Recognition of a partly acidic, partly nonpolar site on CdiI by a nanobody

A surface that mixes carboxylates with nonpolar side chains poses a difficult problem for a binder, which must cover the hydrocarbon without stripping water from charged groups and leaving them unpaired. The site in this case, formed by helices, strand residues and loops, lay on the ribonuclease toxin immunity protein CdiI from Roseateles chitosanitabidus. The binder was a nanobody of 117 residues. All structures and outcomes described here were computed, and none came from a binding experiment.

Target sequence: MQIFPNVDSRVDEDWIVKEFFNYISEEDFVGCLSSIVNRDGCVLDEEYCLFPDLSPDGDFVGVKVGTFGNERIYSEAEFLVFLRAACGRYSEKHPEATVVISGLLSSMPWDASPGGLRSSCEF

Starting nanobody: QVQLVESGGGLVQSGDSLRLSCTASGRISSLNKMGWYRQAPGKRRELVADIFSVGYIRYADSVKGRFTISRDNTKDTVYLQMNSLKPEDTAVYYCNAKRYARREEYWGKGTQVTVSS

A model of the two together, with the target as the first chain:
Amino acid sequence: MQIFPNVDSRVDEDWIVKEFFNYISEEDFVGCLSSIVNRDGCVLDEEYCLFPDLSPDGDFVGVKVGTFGNERIYSEAEFLVFLRAACGRYSEKHPEATVVISGLLSSMPWDASPGGLRSSCEF
Amino acid sequence: QVQLVESGGGLVQSGDSLRLSCTASGRISSLNKMGWYRQAPGKRRELVADIFSVGYIRYADSVKGRFTISRDNTKDTVYLQMNSLKPEDTAVYYCNAKRYARREEYWGKGTQVTVSS
Repeated sequence: MQIFPNVDSRVDEDWIVKEFFNYISEEDFVGCLSSIVNRDGCVLDEEYCLFPDLSPDGDFVGVKVGTFGNERIYSEAEFLVFLRAACGRYSEKHPEATVVISGLLSSMPWDASPGGLRSSCEF
Repeated sequence: QVQLVESGGGLVQSGDSLRLSCTASGRISSLNKMGWYRQAPGKRRELVADIFSVGYIRYADSVKGRFTISRDNTKDTVYLQMNSLKPEDTAVYYCNAKRYARREEYWGKGTQVTVSS
């Protein structure tokens, strides 16, 4: 079962980042998360999450997210909202991973900036 | 480039134990995940166990309680302790490693495990 259900690319403006997290939740969430929180990014067959530091084309600001040939650049604040939501939803479905995920989020070097009013990792 | 070399396979009887080793040519602490897959003749390659750099471990349901994965970063080696082996564990066992930052995946050449009844 997907952590962001009912994603419709025709009407959901955030479908790319939601599909990215849906994909890694079926493949290797903890591995990708560990790489993302360290700002190393995560690159799979059809999906990626890139930071300017690792890209040879590091002329963008924020976080570049792609799935199946579609991509969008999110601000770090926007991306963090979805990252925290994905972690909360994944932990609900995989309680055995809660401790490692919480540890990764607490150690994030770039998580110091406050999010918007509605940011949350919900269980 | 990371090379992975497996060892420890062999022919054993049902109920026996084996320990597989996988040694990397580079530092395993720089990899997000290492693990073991297996493939029996005519079947798809399947995950057996993996271990993440952050210490998180996963097992296939068919091996839980019997197999234990561990790692030694000082020797750049991952181990699979296989206890209570069954004939259905017969397969070629492959070491696998991933680094997600650059879509890097590495495979060993495999080591045969044969469990007779």

Residues were numbered sequentially along each chain, without an antibody numbering scheme. In the starting model, the nanobody's CDR1 met target Asp28 and Ser34, CDR2 lay against the target's helices and reached Asp28, and CDR3 extended from Asp28 to the segment between Asp40 and Asp45. Each mutant was made from, and compared with, the best design up to that point, called the template.

The first mutant carried alanine in place of Asn32 in CDR1 and ranked lower than the template. The asparagine had formed a hydrogen bond with target Ser34, which a methyl group could not do. The mutant yielded no reliable binding geometry, so the loss of that bond was only a possible explanation.

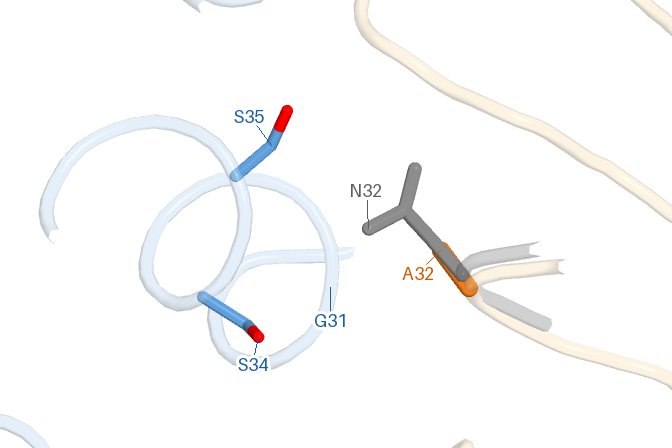
Alanine in place of binder Asn32 near target Gly31, Ser34 and Ser35, with the old side chain in gray, the new one in orange and target residues in blue. Only one of the repeated predictions is pictured each time, with dashes for its possible hydrogen bonds; some don't hold up in repeat predictions, and the text doesn't count them.

With arginine in place of Lys33, also in CDR1, predicted binding was weaker. The lysine had rested against target Asp28 and formed a salt bridge with it. Arginine kept the positive charge, yet the nanobody could no longer be placed with confidence. Its broad, flat guanidinium group may have fitted less well than the compact ammonium group of lysine.

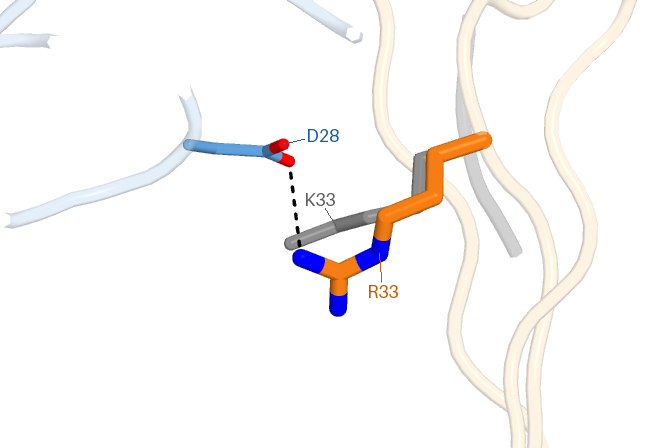
Arginine in place of binder Lys33, with target Asp28.

Tyrosine in place of Arg103 in CDR3 left the ranking essentially unchanged. The arginine had lain along target Val43, Leu44 and Asp45 and paired with the Asp45 carboxylate. Tyrosine covered the same residues without the ion pair, and the bond from binder Asn32 to target Ser34 also disappeared. The salt bridge seemed to contribute little, as often happens when water competes for both charges.

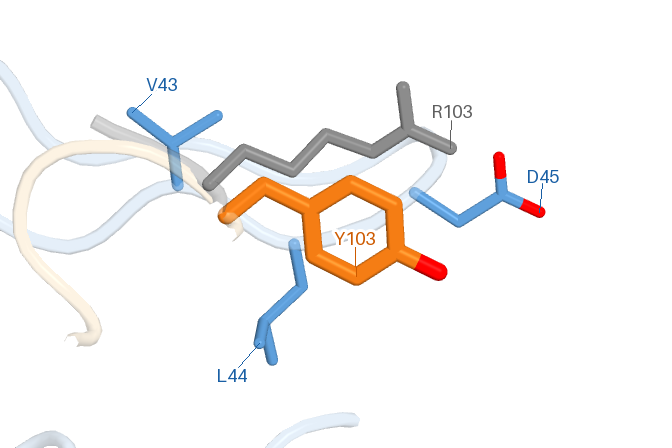
Tyrosine in place of binder Arg103, with target Val43, Leu44 and Asp45.

Glycine in place of the same Arg103 was predicted to stabilize the complex, and this mutant became the template. The packing and salt bridge of the arginine gave way to a glancing contact with target Val43. Elsewhere, binder Arg58 gained a hydrogen bond to the backbone of target Glu27, while binder Asn32 lost its bond to Ser34. The local contacts did not explain the gain, although glycine may have let the loop settle differently.

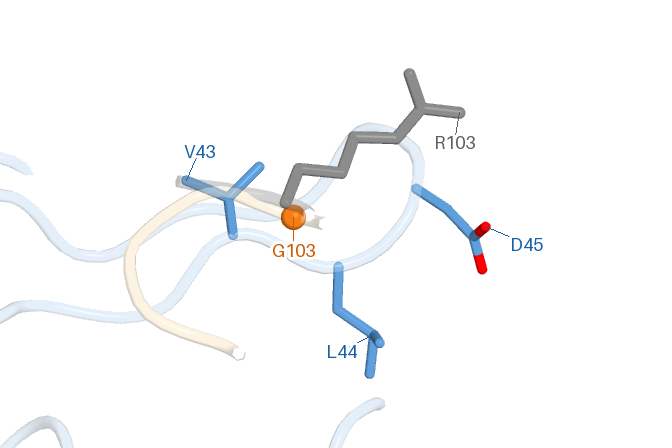
Glycine in place of binder Arg103, with target Val43, Leu44 and Asp45.

The mutant with asparagine in place of Lys98 in CDR3 ranked lower. In the glycine-bearing template, this lysine had formed a salt bridge with target Asp28, whereas the shorter, neutral asparagine made no lasting contact. Binder Phe52 gained packing against Asp28, and binder Arg58 lost its bond to Glu27. The carboxylate had probably benefited from the nearby positive charge in this template.

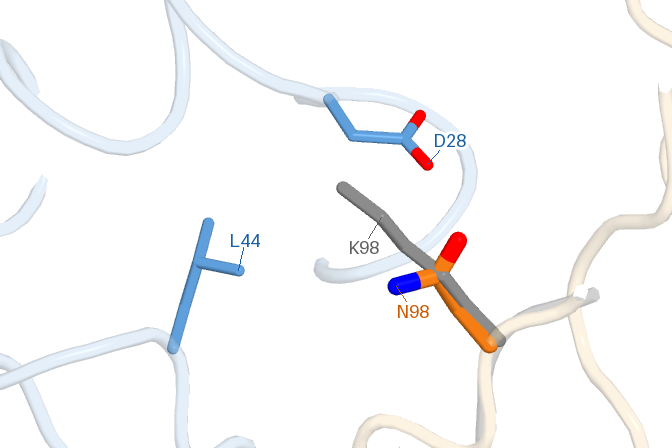
Asparagine in place of binder Lys98, with target Asp28 and Leu44.

Tyrosine in place of Phe52 in CDR2 gave stronger predicted binding and was carried forward. The phenylalanine had covered target Val30 and Gly31. Tyrosine preserved that packing, added contact with target Asp28 and formed a hydrogen bond to it. A ring ending in a hydroxyl plausibly suited this border between nonpolar surface and carboxylate. Other binder contacts shifted too: Asn32 regained its bond to Ser34, while Val54 lost its packing on target Val100, Arg58 its bond to Glu27, and Lys98 its salt bridge with Asp28.

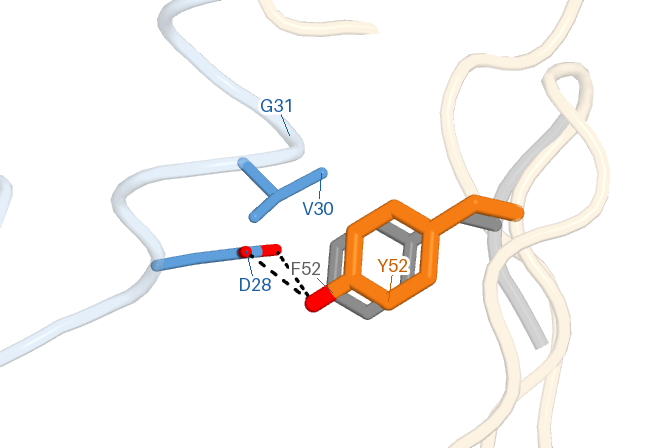
Tyrosine in place of binder Phe52, with target Asp28, Val30 and Gly31.

Glycine in place of Arg102 in CDR3 was predicted to destabilize the complex severely. Both residues merely grazed target Val43, so direct contacts did not account for the result. The arginine may have supported the loop's shape or offset the target's negative charge from a distance. The mutation also put consecutive glycines at positions 102 and 103, which could have made the loop too flexible.

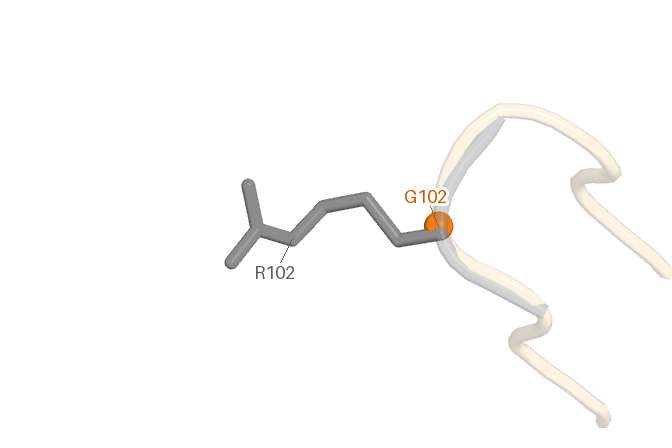
Glycine in place of binder Arg102, with no target residue close enough to be drawn.

Predicted binding was weaker with valine in place of Ala101 in CDR3. Each side chain lay against Asp40 in a loop of the target, and the larger one gained no new partner. The contacts left the cause unclear, but a branched hydrocarbon may have crowded the carboxylate or constrained the binder's backbone.

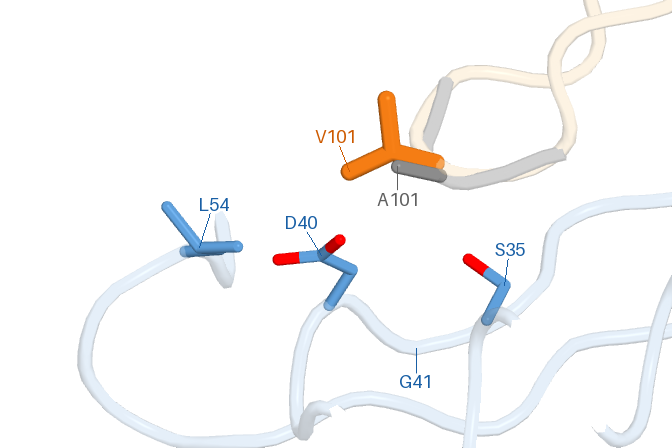
Valine in place of binder Ala101, with target Ser35, Asp40, Gly41 and Leu54.

The mutant with isoleucine in place of Arg58 in CDR2 ranked higher and became the template, retaining Tyr52 and Gly103. The arginine had paired with target Asp28 in the starting design, but by this stage it had no persistent contact with the target, and isoleucine made none either. Any benefit was presumably indirect, perhaps because a beta-branched residue favored the local backbone conformation.

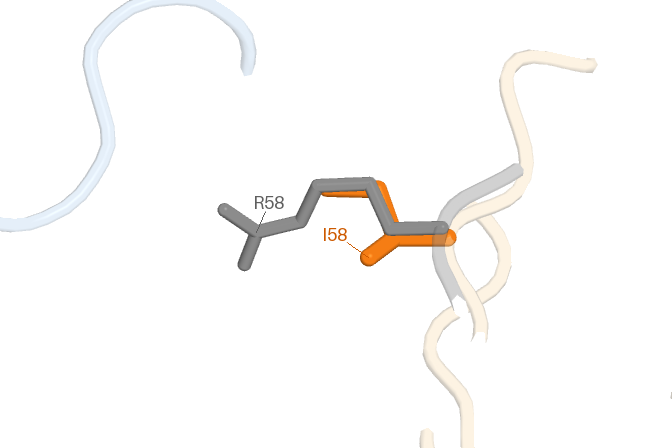
Isoleucine in place of binder Arg58, with no target residue near enough to be shown.

Proline in place of Tyr100 in CDR3 made predicted binding much weaker. The tyrosine had hydrogen-bonded to target Asp28 and nestled against Asp28, Gly31, Cys32, Cys42 and Leu44, while its main chain bonded to that of target Val43. No dependable model of the complex emerged for the mutant. Proline removed the aromatic ring, the hydroxyl and the backbone NH together, and also restricted the loop, so the loss could not be assigned to any single feature.

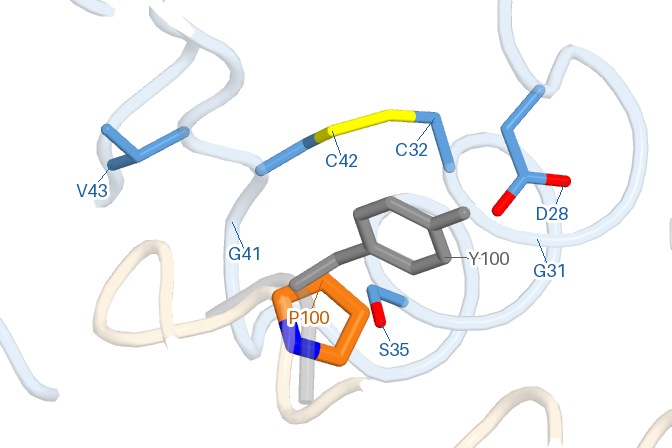
Proline in place of binder Tyr100, with target Asp28, Gly31, Cys32, Ser35, Gly41, Cys42 and Val43.

Serine in place of Val54 in CDR2 lowered the ranking. The valine had lightly touched target Ser34, Val100 and Leu104, whereas serine only brushed Val100. Even loose nonpolar cover may have been useful over this largely hydrophobic helical surface, where the serine hydroxyl found no partner.

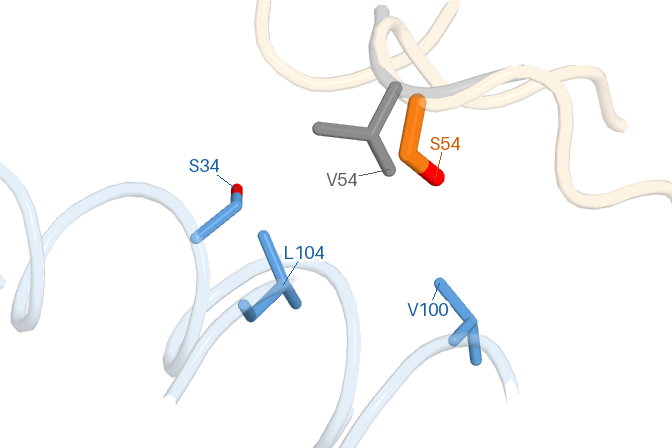
Serine in place of binder Val54, with target Ser34, Val100 and Leu104.

With aspartate in place of Gly103, predicted binding stayed about the same. Where glycine had scarcely reached target Val43, aspartate packed against Val43 and Leu44, formed a main-chain hydrogen bond with Val43 and bonded to the backbone of Asp45. It also brought its negative charge close to that of Asp45. Repulsion may have cancelled the new interactions, or contacts at this position may simply have mattered little.

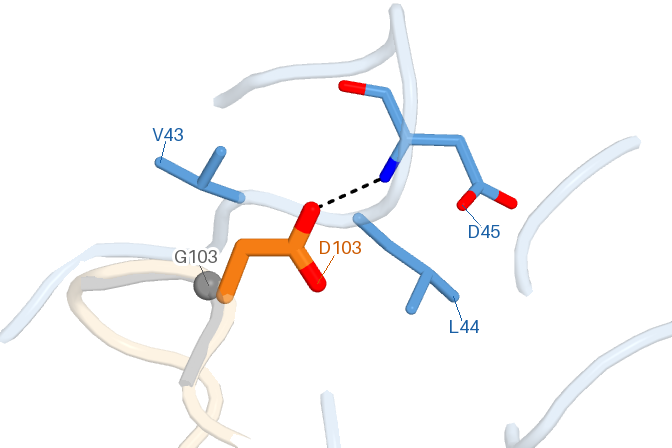
Aspartate in place of binder Gly103, with target Val43, Leu44 and Asp45.

The mutant bearing proline in place of Asn32 ranked far below the template. The hydrogen bond to target Ser34 dwindled to a faint touch, although binder Tyr100 gained packing against target Ser35. Like alanine, proline lacked a polar side chain, and its ring may additionally have distorted CDR1.

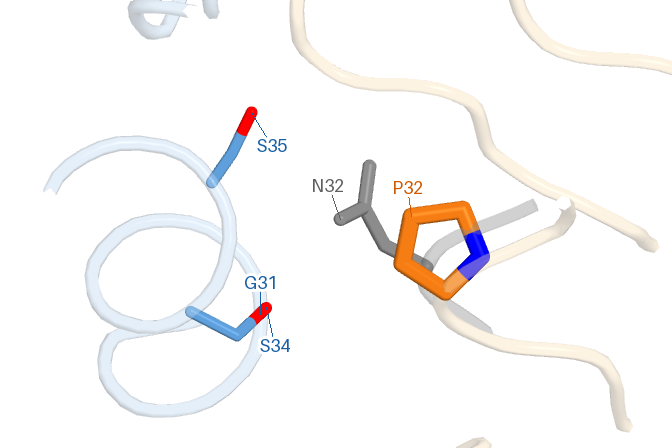
Proline in place of binder Asn32, with target Gly31, Ser34 and Ser35.

Isoleucine in place of Tyr56 in CDR2 was predicted to destabilize the complex greatly. The tyrosine had spanned target Val30, Ala97 and Val100, while isoleucine reached both valines but missed Ala97. Nonpolar character alone was apparently insufficient, and the patch seemed to need the length and flat face of the aromatic side chain.

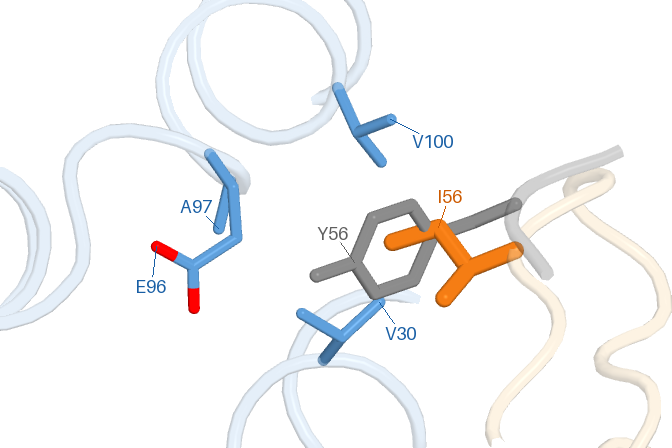
Isoleucine in place of binder Tyr56, with target Val30, Glu96, Ala97 and Val100.

Serine in place of Asn32 weakened predicted binding. Although capable of hydrogen bonding, the shorter serine kept no stable contact with target Ser34 or any other target residue. Together with the alanine and proline mutants, this suggested a need for the reach and geometry of the asparagine amide. Because an earlier template had improved while losing the Ser34 bond, asparagine may also have helped to shape its own loop.

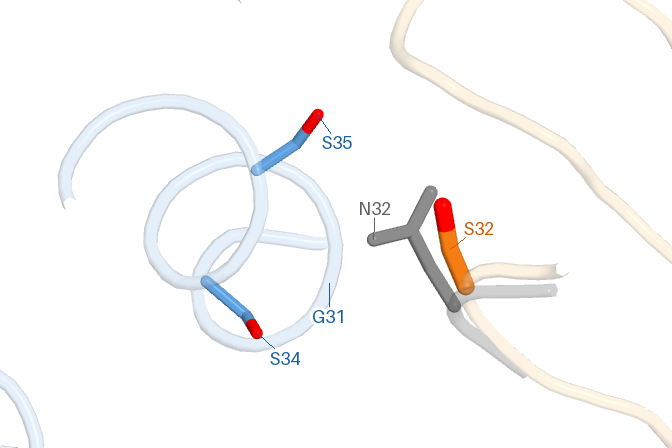
Serine in place of binder Asn32, with target Gly31, Ser34 and Ser35.

Arginine in place of Gly103, a return to the original residue, made no appreciable difference to the ranking, and glycine was kept. The arginine again packed against target Val43 and Leu44 and formed a salt bridge with Asp45. The earlier advantage of glycine was therefore not evident alongside Tyr52 and Ile58, which suggested a tolerant position whose effect depended on the rest of the binder.

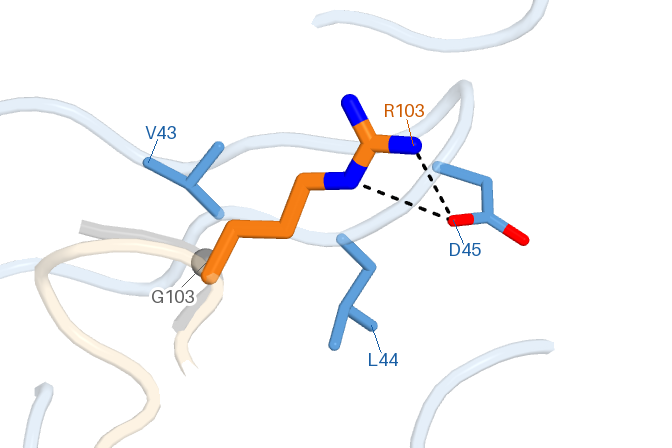
Arginine in place of binder Gly103, with target Val43, Leu44 and Asp45.

The best design overall carried tyrosine in place of Phe52, isoleucine in place of Arg58 and glycine in place of Arg103. It ranked far higher than the starting nanobody, and its interface was predicted with confidence.

Final nanobody: QVQLVESGGGLVQSGDSLRLSCTASGRISSLNKMGWYRQAPGKRRELVADIYSVGYIIYADSVKGRFTISRDNTKDTVYLQMNSLKPEDTAVYYCNAKRYARGEEYWGKGTQVTVSS

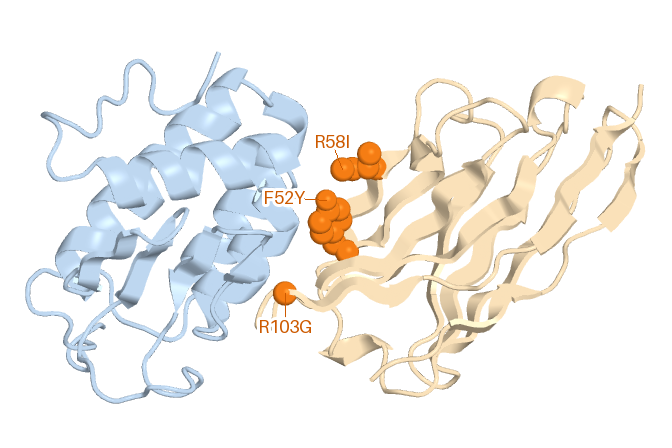
The whole final complex, with the target in pale blue, the binder in pale orange and the side chains that differ from the start as orange spheres.

For this target, the predictions favored a binder that surrounded Asp28 with polar partners while covering the neighboring surface with aromatic rings. Binder Lys33 supplied the salt bridge, and Tyr52 and Tyr100 combined hydrogen bonds to Asp28 with packing around target Gly31. Tyr100 also joined the main chain of target Val43, while binder Tyr56 covered target Val30, Ala97 and Val100. Around these, the preferred binder residues were asparagine at 32 facing target Ser34, nonpolar valine at 54 and small alanine at 101 beside target Asp40.

The predictions argued against proline at binder position 32 or 100, shorter side chains at 32, arginine at 33, a smaller aliphatic residue at 56 and added bulk at 101. They also favored keeping Lys98 and Arg102 and using isoleucine at 58, although none had a firm target contact in the final model. Position 103 accepted varied chemistry, and a salt bridge from there to target Asp45 brought no predicted advantage.